# Designing a minibinder against a Campylobacter HicB antitoxin

The binder covers a surface of the Campylobacter HicB-family antitoxin where strands, loops and one face of a helix meet. Leucine and tryptophan side chains form a hydrophobic center, beside a stretch of loop backbone available for hydrogen bonding. Acidic residues and lysines lie around the rim.

Target sequence: MKDLEYYLNLPYKIEIEKIPENDGGGYCAMMPEFKGTALFWGDGKSEVEALKDLKLAFKSALTGLIESGKKIPEPKAKTDKTKSIAITLKQSVIDRIDRHAKELGISRSALIFKGMDSYLNNVMKA

Starting design, a minibinder of 64 residues: EDYETKLRRILRKLKKKFVKNEKIRFFGIFEGERDFKVPFKNLSKKDIKEFLKLLEEEKKKVFN

In silico complex, binder last:
Amino acid sequence: MKDLEYYLNLPYKIEIEKIPENDGGGYCAMMPEFKGTALFWGDGKSEVEALKDLKLAFKSALTGLIESGKKIPEPKAKTDKTKSIAITLKQSVIDRIDRHAKELGISRSALIFKGMDSYLNNVMKA
Amino acid sequence: EDYETKLRRILRKLKKKFVKNEKIRFFGIFEGERDFKVPFKNLSKKDIKEFLKLLEEEKKKVFN
């Protein structure tokens, strides 16, 4: 089971906004990935204070979520970003890929992904 | 504007009315879209009753 320290070290996004005086003023810090899961935020007179308050609130929210057994969201962040790579293929293979991609209404890259994903899942353990 | 954003605004206003030394840090867990549980460990029973009264009043203004 993942513990408090595991989640505390994940790269969640933090949003800080300045609140208009008509809405109470100050700064509010929040973590958008927890929308629909838990409601917590940080308040402060500055961005730094709001962030410090948020970190305490986050720790409390994680403690409550872990104790309740709720599924805790993880950030999609760096580990699953799209990267461009260069590959070298024979022209006949490229033409075959492009022909089928056009027939399917998808990009070259999408067809390559679908093929590789299928192979890894069906022939090799992914 | 969605439910959670409106609810956060209400709760933020209510939190400012209460003594910050109690330090309400965690306002609850969603069990469904609008099924929301609030832990009140840092407030007296009197303050919890007043908070809940004010919360319902503000919810009627915002969601009605």
């Amino acid at each position: 089971m993942k513990d408090l320290e595991y989640y505390l070290n994940l790269p969640y996004k933090i949003e800080i906004e300045k609140i208009p005086e008509n809405d109470g003023g100050g700064y509010c810090a929040m973590m958008p990935e927890f929308k629909g899961t838990a409601l917590f935020w940080g308040d402060g007179k500055s961005e730094v204070e709001a962030l410090k308050d948020l970190k305490l609130a986050f720790k409390s929210a994680l403690t409550g979520l872990i104790e309740s057994g709720k599924k805790i969201p993880e950030p999609k962040a760096k580990t699953d970003k799209t990267k461009s790579i260069a590959i070298t293929l024979k022209q006949s293979v490229i033409d075959r890929i492009d022909r089928h991609a056009k027939e399917l209404g998808i990009s070259r890259s999408a067809l390559i992904f679908k093929g590789m994903d299928s192979y890894l899942n069906n022939v090799m353990k992914a | 504007e969605d439910y959670e954003t409106k609810l956060r605004r209400i709760l933020r206003k209510l939190k400012k009315k209460f003594v910050k030394n109690e330090k309400i840090r965690f306002f609850g867990i969603f069990e469904g879209e609008r099924d929301f549980k609030v832990p009140f460990k840092n407030l007296s029973k009197k303050d919890i009753k007043e908070f809940l009264k004010l919360l319902e009043e503000e919810k009627k203004k915002v969601f009605n």

The starting binder meets this surface mainly through its first helix and a long loop. On the helix, L7, R8 and L11 cover the target's L39 and W41, while R12 and K15 form salt bridges with target aspartates. The binder loop from F26 to E31 hydrogen-bonds to the backbone of the target's T37 and L39 and rests side chains against the target helix.

All structures and binding outcomes here come from prediction and have not been measured. Each round applies one or more substitutions to the incumbent, the best design so far, and is judged against it.

## Round 1: F26D/G28L

In the binder loop, F26 lies against S60 and A61 of the target helix, and G28 shares a backbone hydrogen bond with the target's L39. Replacing them with aspartate and leucine is predicted to be tolerated, with no clear gain, so the starting design remains the incumbent.

D26 only grazes the target's L39 and W41. L28 keeps the backbone bond and leans on L39, while the binder's I29 and F30 gain contact with target G64 and L39, respectively. These additions may offset the lost ring and some contacts lost from the binder helix.

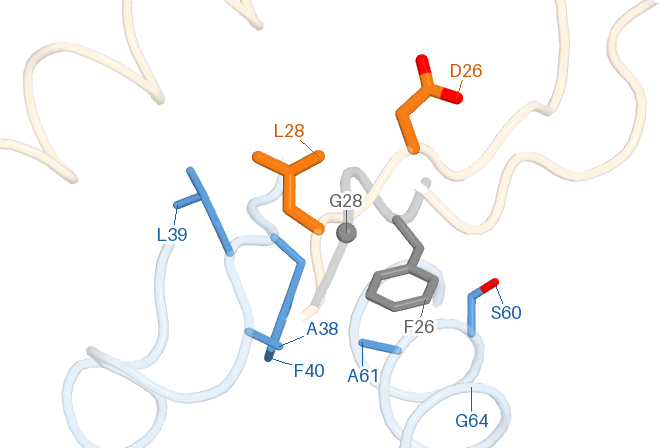
F26D/G28L, with old side chains in gray, new ones in orange, and target residues including L39, S60 and A61 in blue. The close-ups each come from a single predicted structure, whose polar contacts are dashed; a bond that most other predictions lack is treated as absent in the text.

## Round 2: E4N/R12T

Both positions are on the binder's first helix. E4 touches the target's K35 and L39 and hydrogen-bonds to the G36 backbone. R12 lies against target I19 and W41, bonds to the G25 backbone and forms a salt bridge with D43. The variant is predicted to bind worse and is set aside.

It cannot be placed reliably on the target, so its contacts are unknown. Threonine lacks the reach and charge that arginine brings to D43, a plausible cause, although E4N may also contribute.

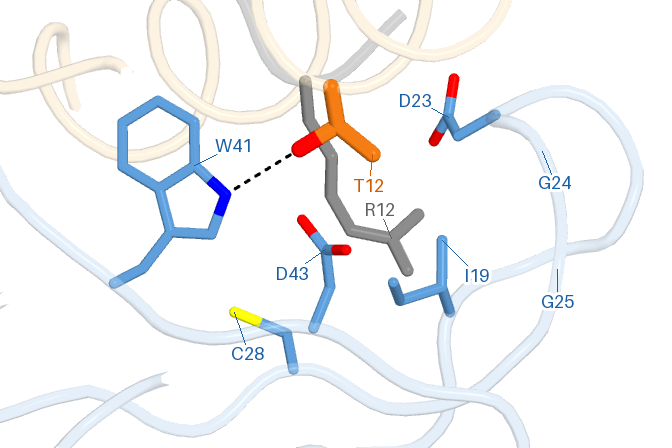
R12T with the target's I19, G25, W41 and D43.

## Round 3: E4K/F36M

This pair reverses the charge of binder E4, next to the target's K35, and replaces the loop residue F36, which rests on target L39. Together the substitutions are predicted to destabilize the complex, and neither is kept.

The binding geometry is again uncertain. A lysine near K35 could be repelled, and methionine may cover L39 less well than a ring does, but the two effects cannot be separated.

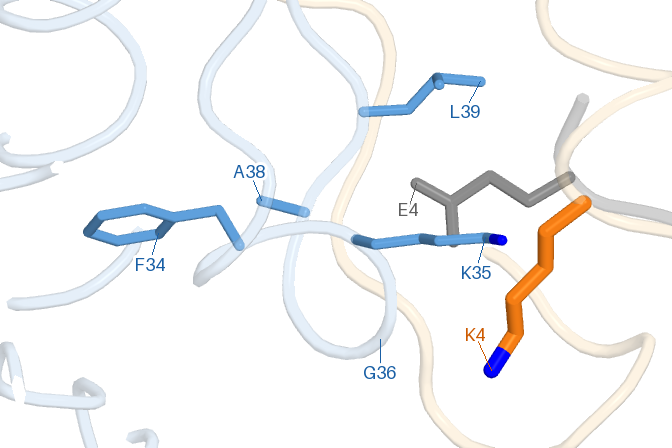
E4K beside the target's K35, G36 and L39.

## Round 4: F27W/F30H

Binder F27 contacts the target's W41 and makes a backbone hydrogen bond with L39. Binder F30 lies along target G36, T37 and A38, with its backbone bonded to T37 and K70. Predicted binding is about the same with tryptophan and histidine in these places, and the incumbent stays.

W27 sits against a different patch, made of the target's F40, S60, A61 and G64. H30 reproduces the contacts of phenylalanine, which suggests that another flat ring can serve along this loop.

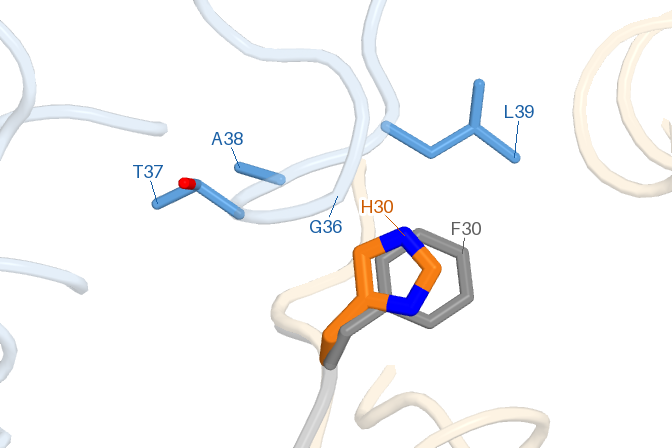
F30H alongside target residues G36 to L39.

## Round 5: K13Y/F26Y

Tyrosines replace the binder's K13, a helix residue with no persistent target contact, and F26, which touches target S60 and A61. The pair is predicted to be tolerated but offers no advantage, so it is not carried forward.

Y13 also stays clear of the target, Y26 only brushes target F40, and binder I29 picks up target G64. Together with round 1, this suggests that the original contacts of F26 are dispensable.

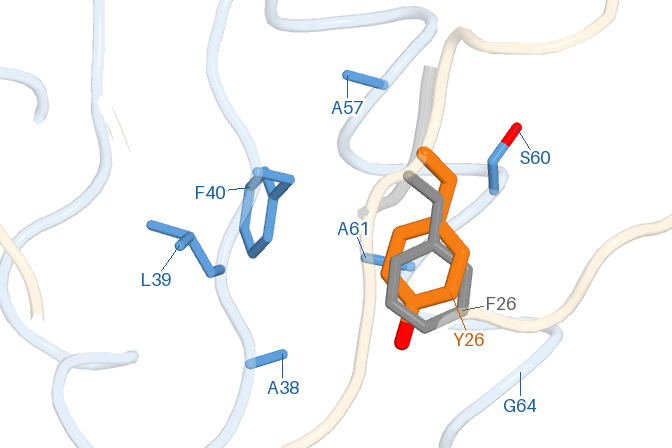
F26Y with the target's F40, S60, A61 and G64.

## Round 6: G28A

Binder G28 meets the target only through its backbone hydrogen bond with L39. Adding a methyl group is predicted to improve binding, and the G28A design becomes the incumbent.

A28 keeps that bond and adds no contact of its own, but its neighbors do: F27 reaches target F40, I29 reaches G64, and F30 reaches L39. On the binder helix, E4 loses target L39, and R12 loses I19 and G25. Alanine allows fewer backbone conformations than glycine, so it may steady the loop in a shape that fits the target.

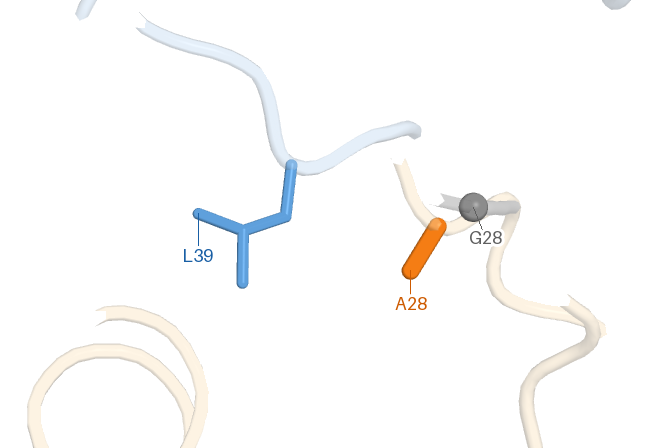
G28A next to the target's L39.

## Round 7: R9K

R9, on the binder's first helix, has no lasting contact with the target. Exchanging it for lysine is predicted to leave binding essentially unchanged, and the incumbent keeps its arginine.

K9 makes marginal contact with the target's D23. The charge is conserved and the position is peripheral, which probably explains the lack of effect.

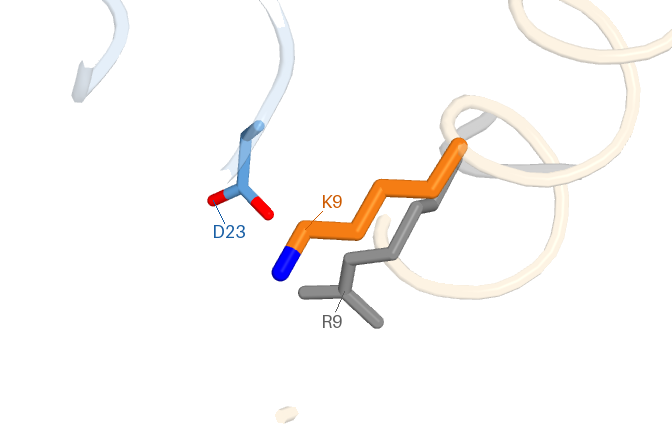
R9K near the target's D23.

## Round 8: A28F

A large aromatic side chain replaces the methyl of binder A28, whose backbone bonds to target L39. The substitution is predicted to impair binding, so alanine stays.

F28 retains the bond and reaches the target's W41, and binder K16 bonds to the backbone of target G24. However, binder F27 loses target F40. The ring may shift the surrounding loop at a cost greater than the added hydrophobic contact repays.

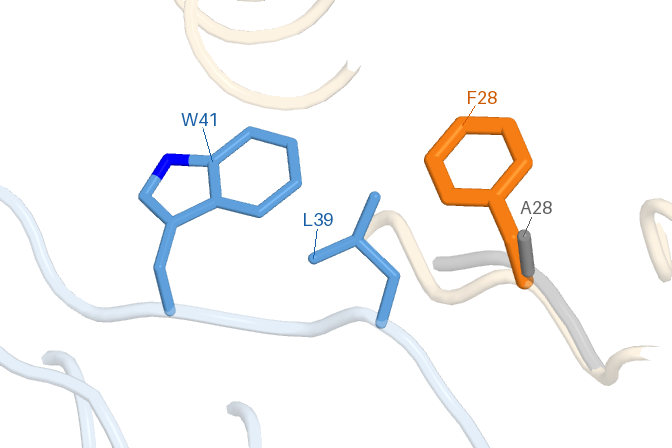
A28F with the target's L39 and W41.

## Round 9: F30Q

In the incumbent, the F30 ring spans the target loop from G36 to L39, and its backbone bonds to target T37 and K70. Glutamine here is predicted to be damaging and is not adopted.

Q30 preserves those bonds and adds another to the backbone of target G36, but it no longer covers A38 or L39. Binder E4 gains a salt bridge with target K35. The nonpolar coverage that a ring provides seems to matter more than these extra polar interactions.

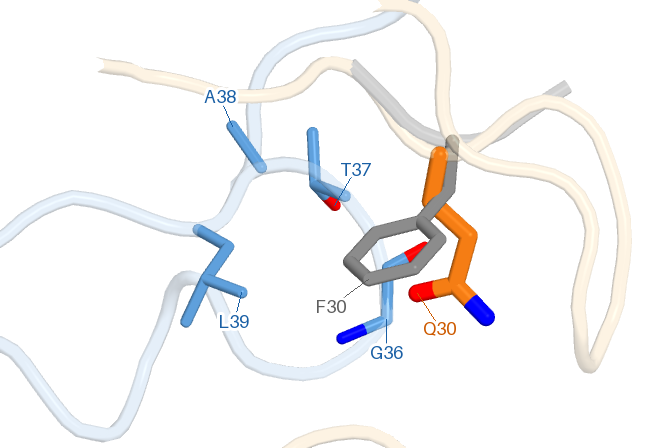
F30Q against the target's G36, T37, A38 and L39.

## Round 10: E4Q/A28L

Binder E4 touches the target's K35 and bonds to the G36 backbone, while binder A28 pairs with the backbone of target L39. With glutamine and leucine in their places, the design is predicted to bind worse, and the incumbent stands.

Q4 holds the G36 bond but loses K35. L28 keeps its backbone bond and adds side-chain contact with L39. Either the lost charge or the added bulk could be responsible, though leucine was tolerated in round 1, alongside F26D and in place of glycine.

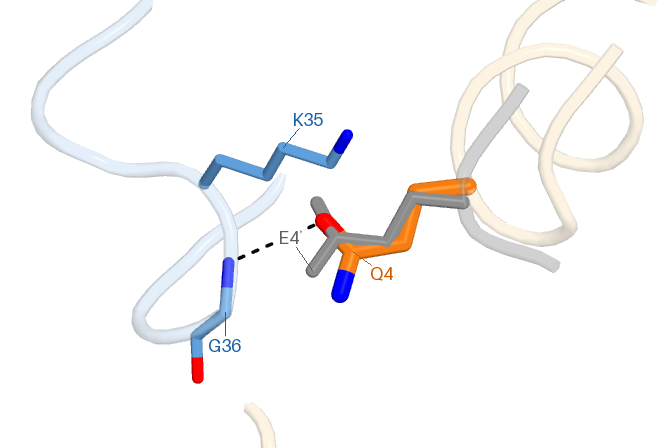
E4Q beside the target's K35 and G36.

## Round 11: E4Q/K41E

The same substitution of E4, beside target K35 and G36, now accompanies a charge reversal at binder K41, a loop residue that forms a salt bridge with the target's E67. The combination is predicted to destabilize the complex and is dropped.

Q4 maintains the contacts of glutamate, without its charge. E41 loses the salt bridge and merely skims target S60, while binder R8 gains a bridge to target E17. Less favorable electrostatics at either substituted site could explain the result.

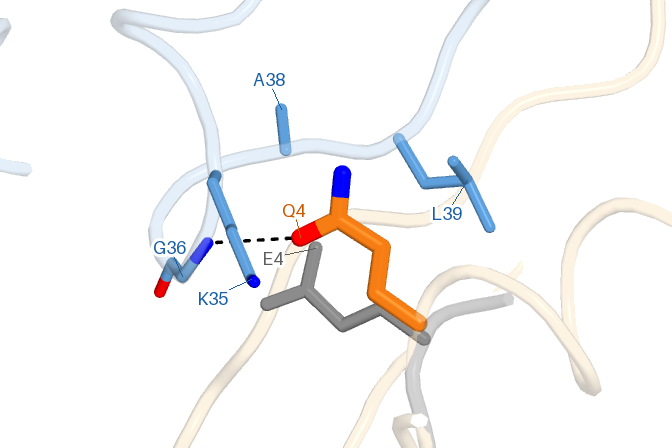
E4Q with the target's K35, G36, A38 and L39.

## Round 12: L11K

L11, on the binder's first helix, sits against the target's W41. Lysine at this position is predicted to impair binding severely, and leucine is retained.

No dependable arrangement of the complex emerges. The likely reason is that lysine brings a charge into the hydrophobic center, where shedding water is costly, and removes a branched nonpolar partner for the tryptophan ring.

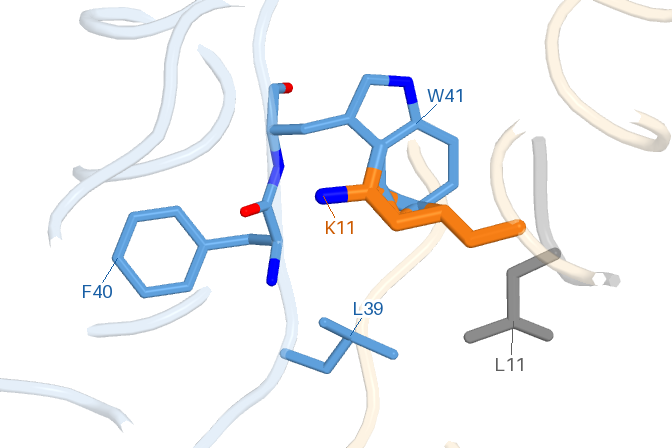
L11K with the target's L39, F40 and W41.

## Round 13: E4Q/K37E

Binder E4, the neighbor of target K35 and G36, again becomes glutamine. The second substitution is at the loop residue K37, which lightly touches the target's S68. This pair is predicted to be damaging, leaving the incumbent in place.

Q4 keeps only the G36 bond, E37 has no regular target contact, and binder F27 gains target G64. Every variant containing E4Q has fared worse, which points to a role for the negative charge near K35, although E4Q has not been tested alone.

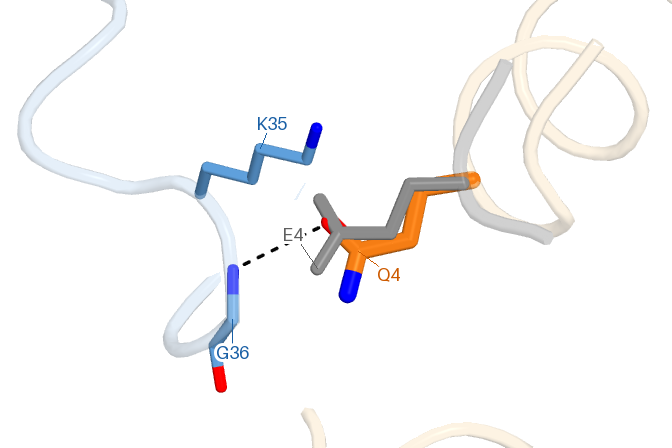
E4Q near K35 and G36 of the target.

## Round 14: R9K/I24Q

Neither R9 on the binder helix nor I24 in the binder loop makes sustained contact with the target. Substituting both is predicted to stabilize the complex greatly, and the new incumbent carries R9K and I24Q along with G28A.

K9 just reaches the target's D23, and Q24 stays off the target. Elsewhere, binder R12 regains target I19 and the G25 backbone, and binder K16 bonds to the backbone of target G24. Binder F27 and I29 lose target F40 and G64, respectively.

R9K alone was neutral in round 7, so the gain appears to require I24Q, by itself or together with K9. A polar residue at position 24 might favor a better binder conformation, but the contacts do not explain so large an effect.

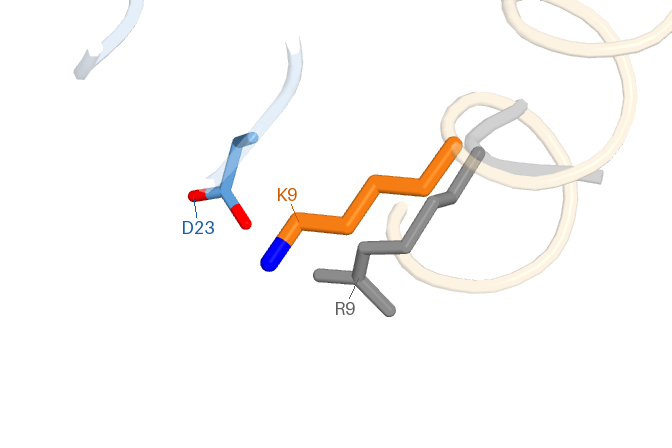
R9K beside D23 of the target.

## Round 15: I29V

I29, in the binder loop, nestles against the target's L65 and K70. Shortening it to valine is predicted to impair binding, so isoleucine stays.

V29 touches the same residues, so the contacts offer no clear explanation. With one carbon fewer, valine may fill the space less snugly.

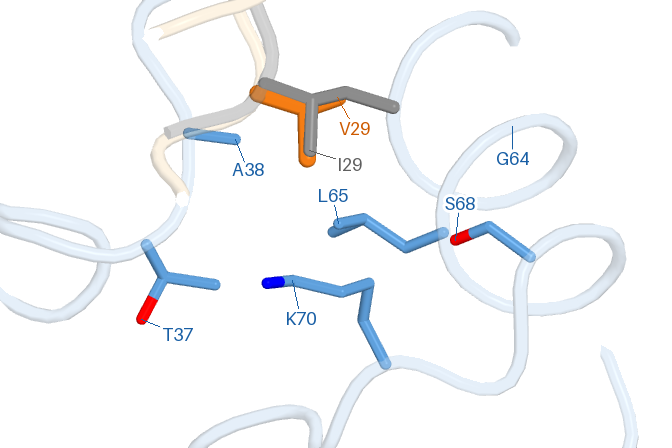
I29V with the target's G64, L65, S68 and K70.

## Round 16: K9H

Binder K9 has only a glancing contact with the target's D23. The histidine variant is predicted to bind worse and is not kept.

H9 makes no steady contact, and binder R12 and K16 lose their hydrogen bonds to the backbone of target G25 and G24. A long, positive side chain, whether lysine or arginine, may help hold the helix near this acidic loop in a way that the shorter, mostly neutral histidine cannot.

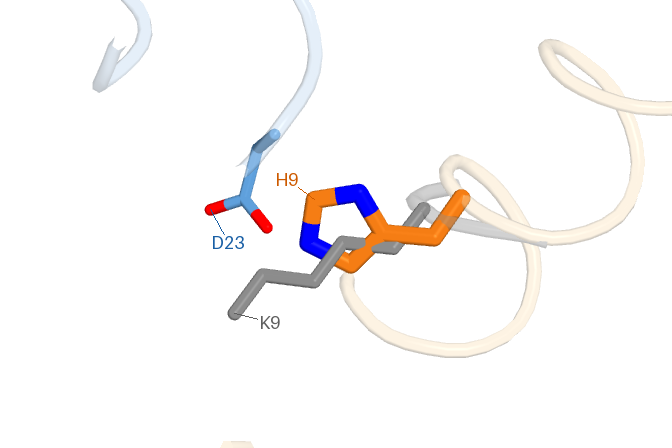
K9H near the target's D23.

## Round 17: K41H

In the current incumbent, the loop residue K41 only brushes the target's S60. Histidine is predicted to be tolerated, with no clear benefit, and the incumbent is unchanged.

H41 rests against S60 and hydrogen-bonds to it, and binder R25 also reaches that serine. A bond at the rim may do little more than replace one with water, which would explain the even outcome.

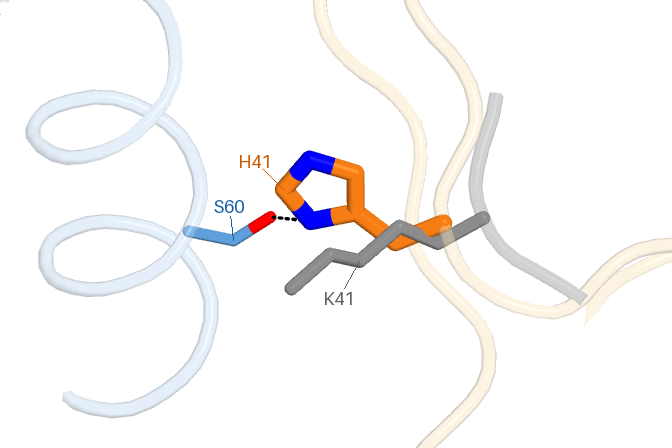
K41H next to the target's S60.

## The best design

The best design overall is R9K/I24Q/G28A, from round 14. It is predicted to bind far better than the starting design, and its interface is modelled with confidence.

Final sequence: EDYETKLRKILRKLKKKFVKNEKQRFFAIFEGERDFKVPFKNLSKKDIKEFLKLLEEEKKKVFN

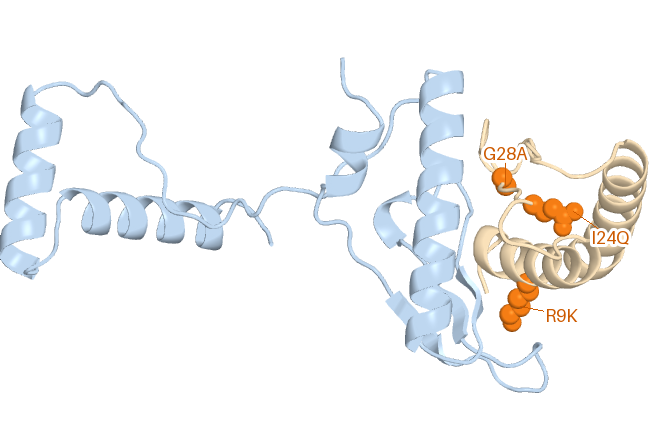
The whole final complex, with the target in pale blue, the binder in pale orange, and the side chains of R9K/I24Q/G28A as orange spheres.

## What this target wants from a binder

The predictions favor a helix that covers the target's L39 and W41 with nonpolar side chains, as binder L7 and L11 do, and surrounds them with complementary charges. Binder R12 and K15 pair with target D43, and K15 also with D53. Lysine or arginine suits position 9, near target D23. Acidic D2 and E4 face target K35, although the evidence for E4 and R12 comes from paired substitutions.

In the binder loop, the predictions favor backbone hydrogen bonds to the target's T37 and L39, supported by alanine at position 28, isoleucine at 29 and a flat ring at 30. Glutamine at position 24, in the presence of K9, is strongly favored despite having no steady target contact. Positions 13, 26 and 27 appear more permissive, and position 41 accepts histidine.

The predictions argue most strongly against lysine at binder position 11. They also disfavor phenylalanine at 28, valine at 29, glutamine at 30, histidine at 9 and, probably, loss of the charge at 4 or 12. Added contacts alone are a poor guide on this surface, since several variants gain them with no improvement in predicted binding.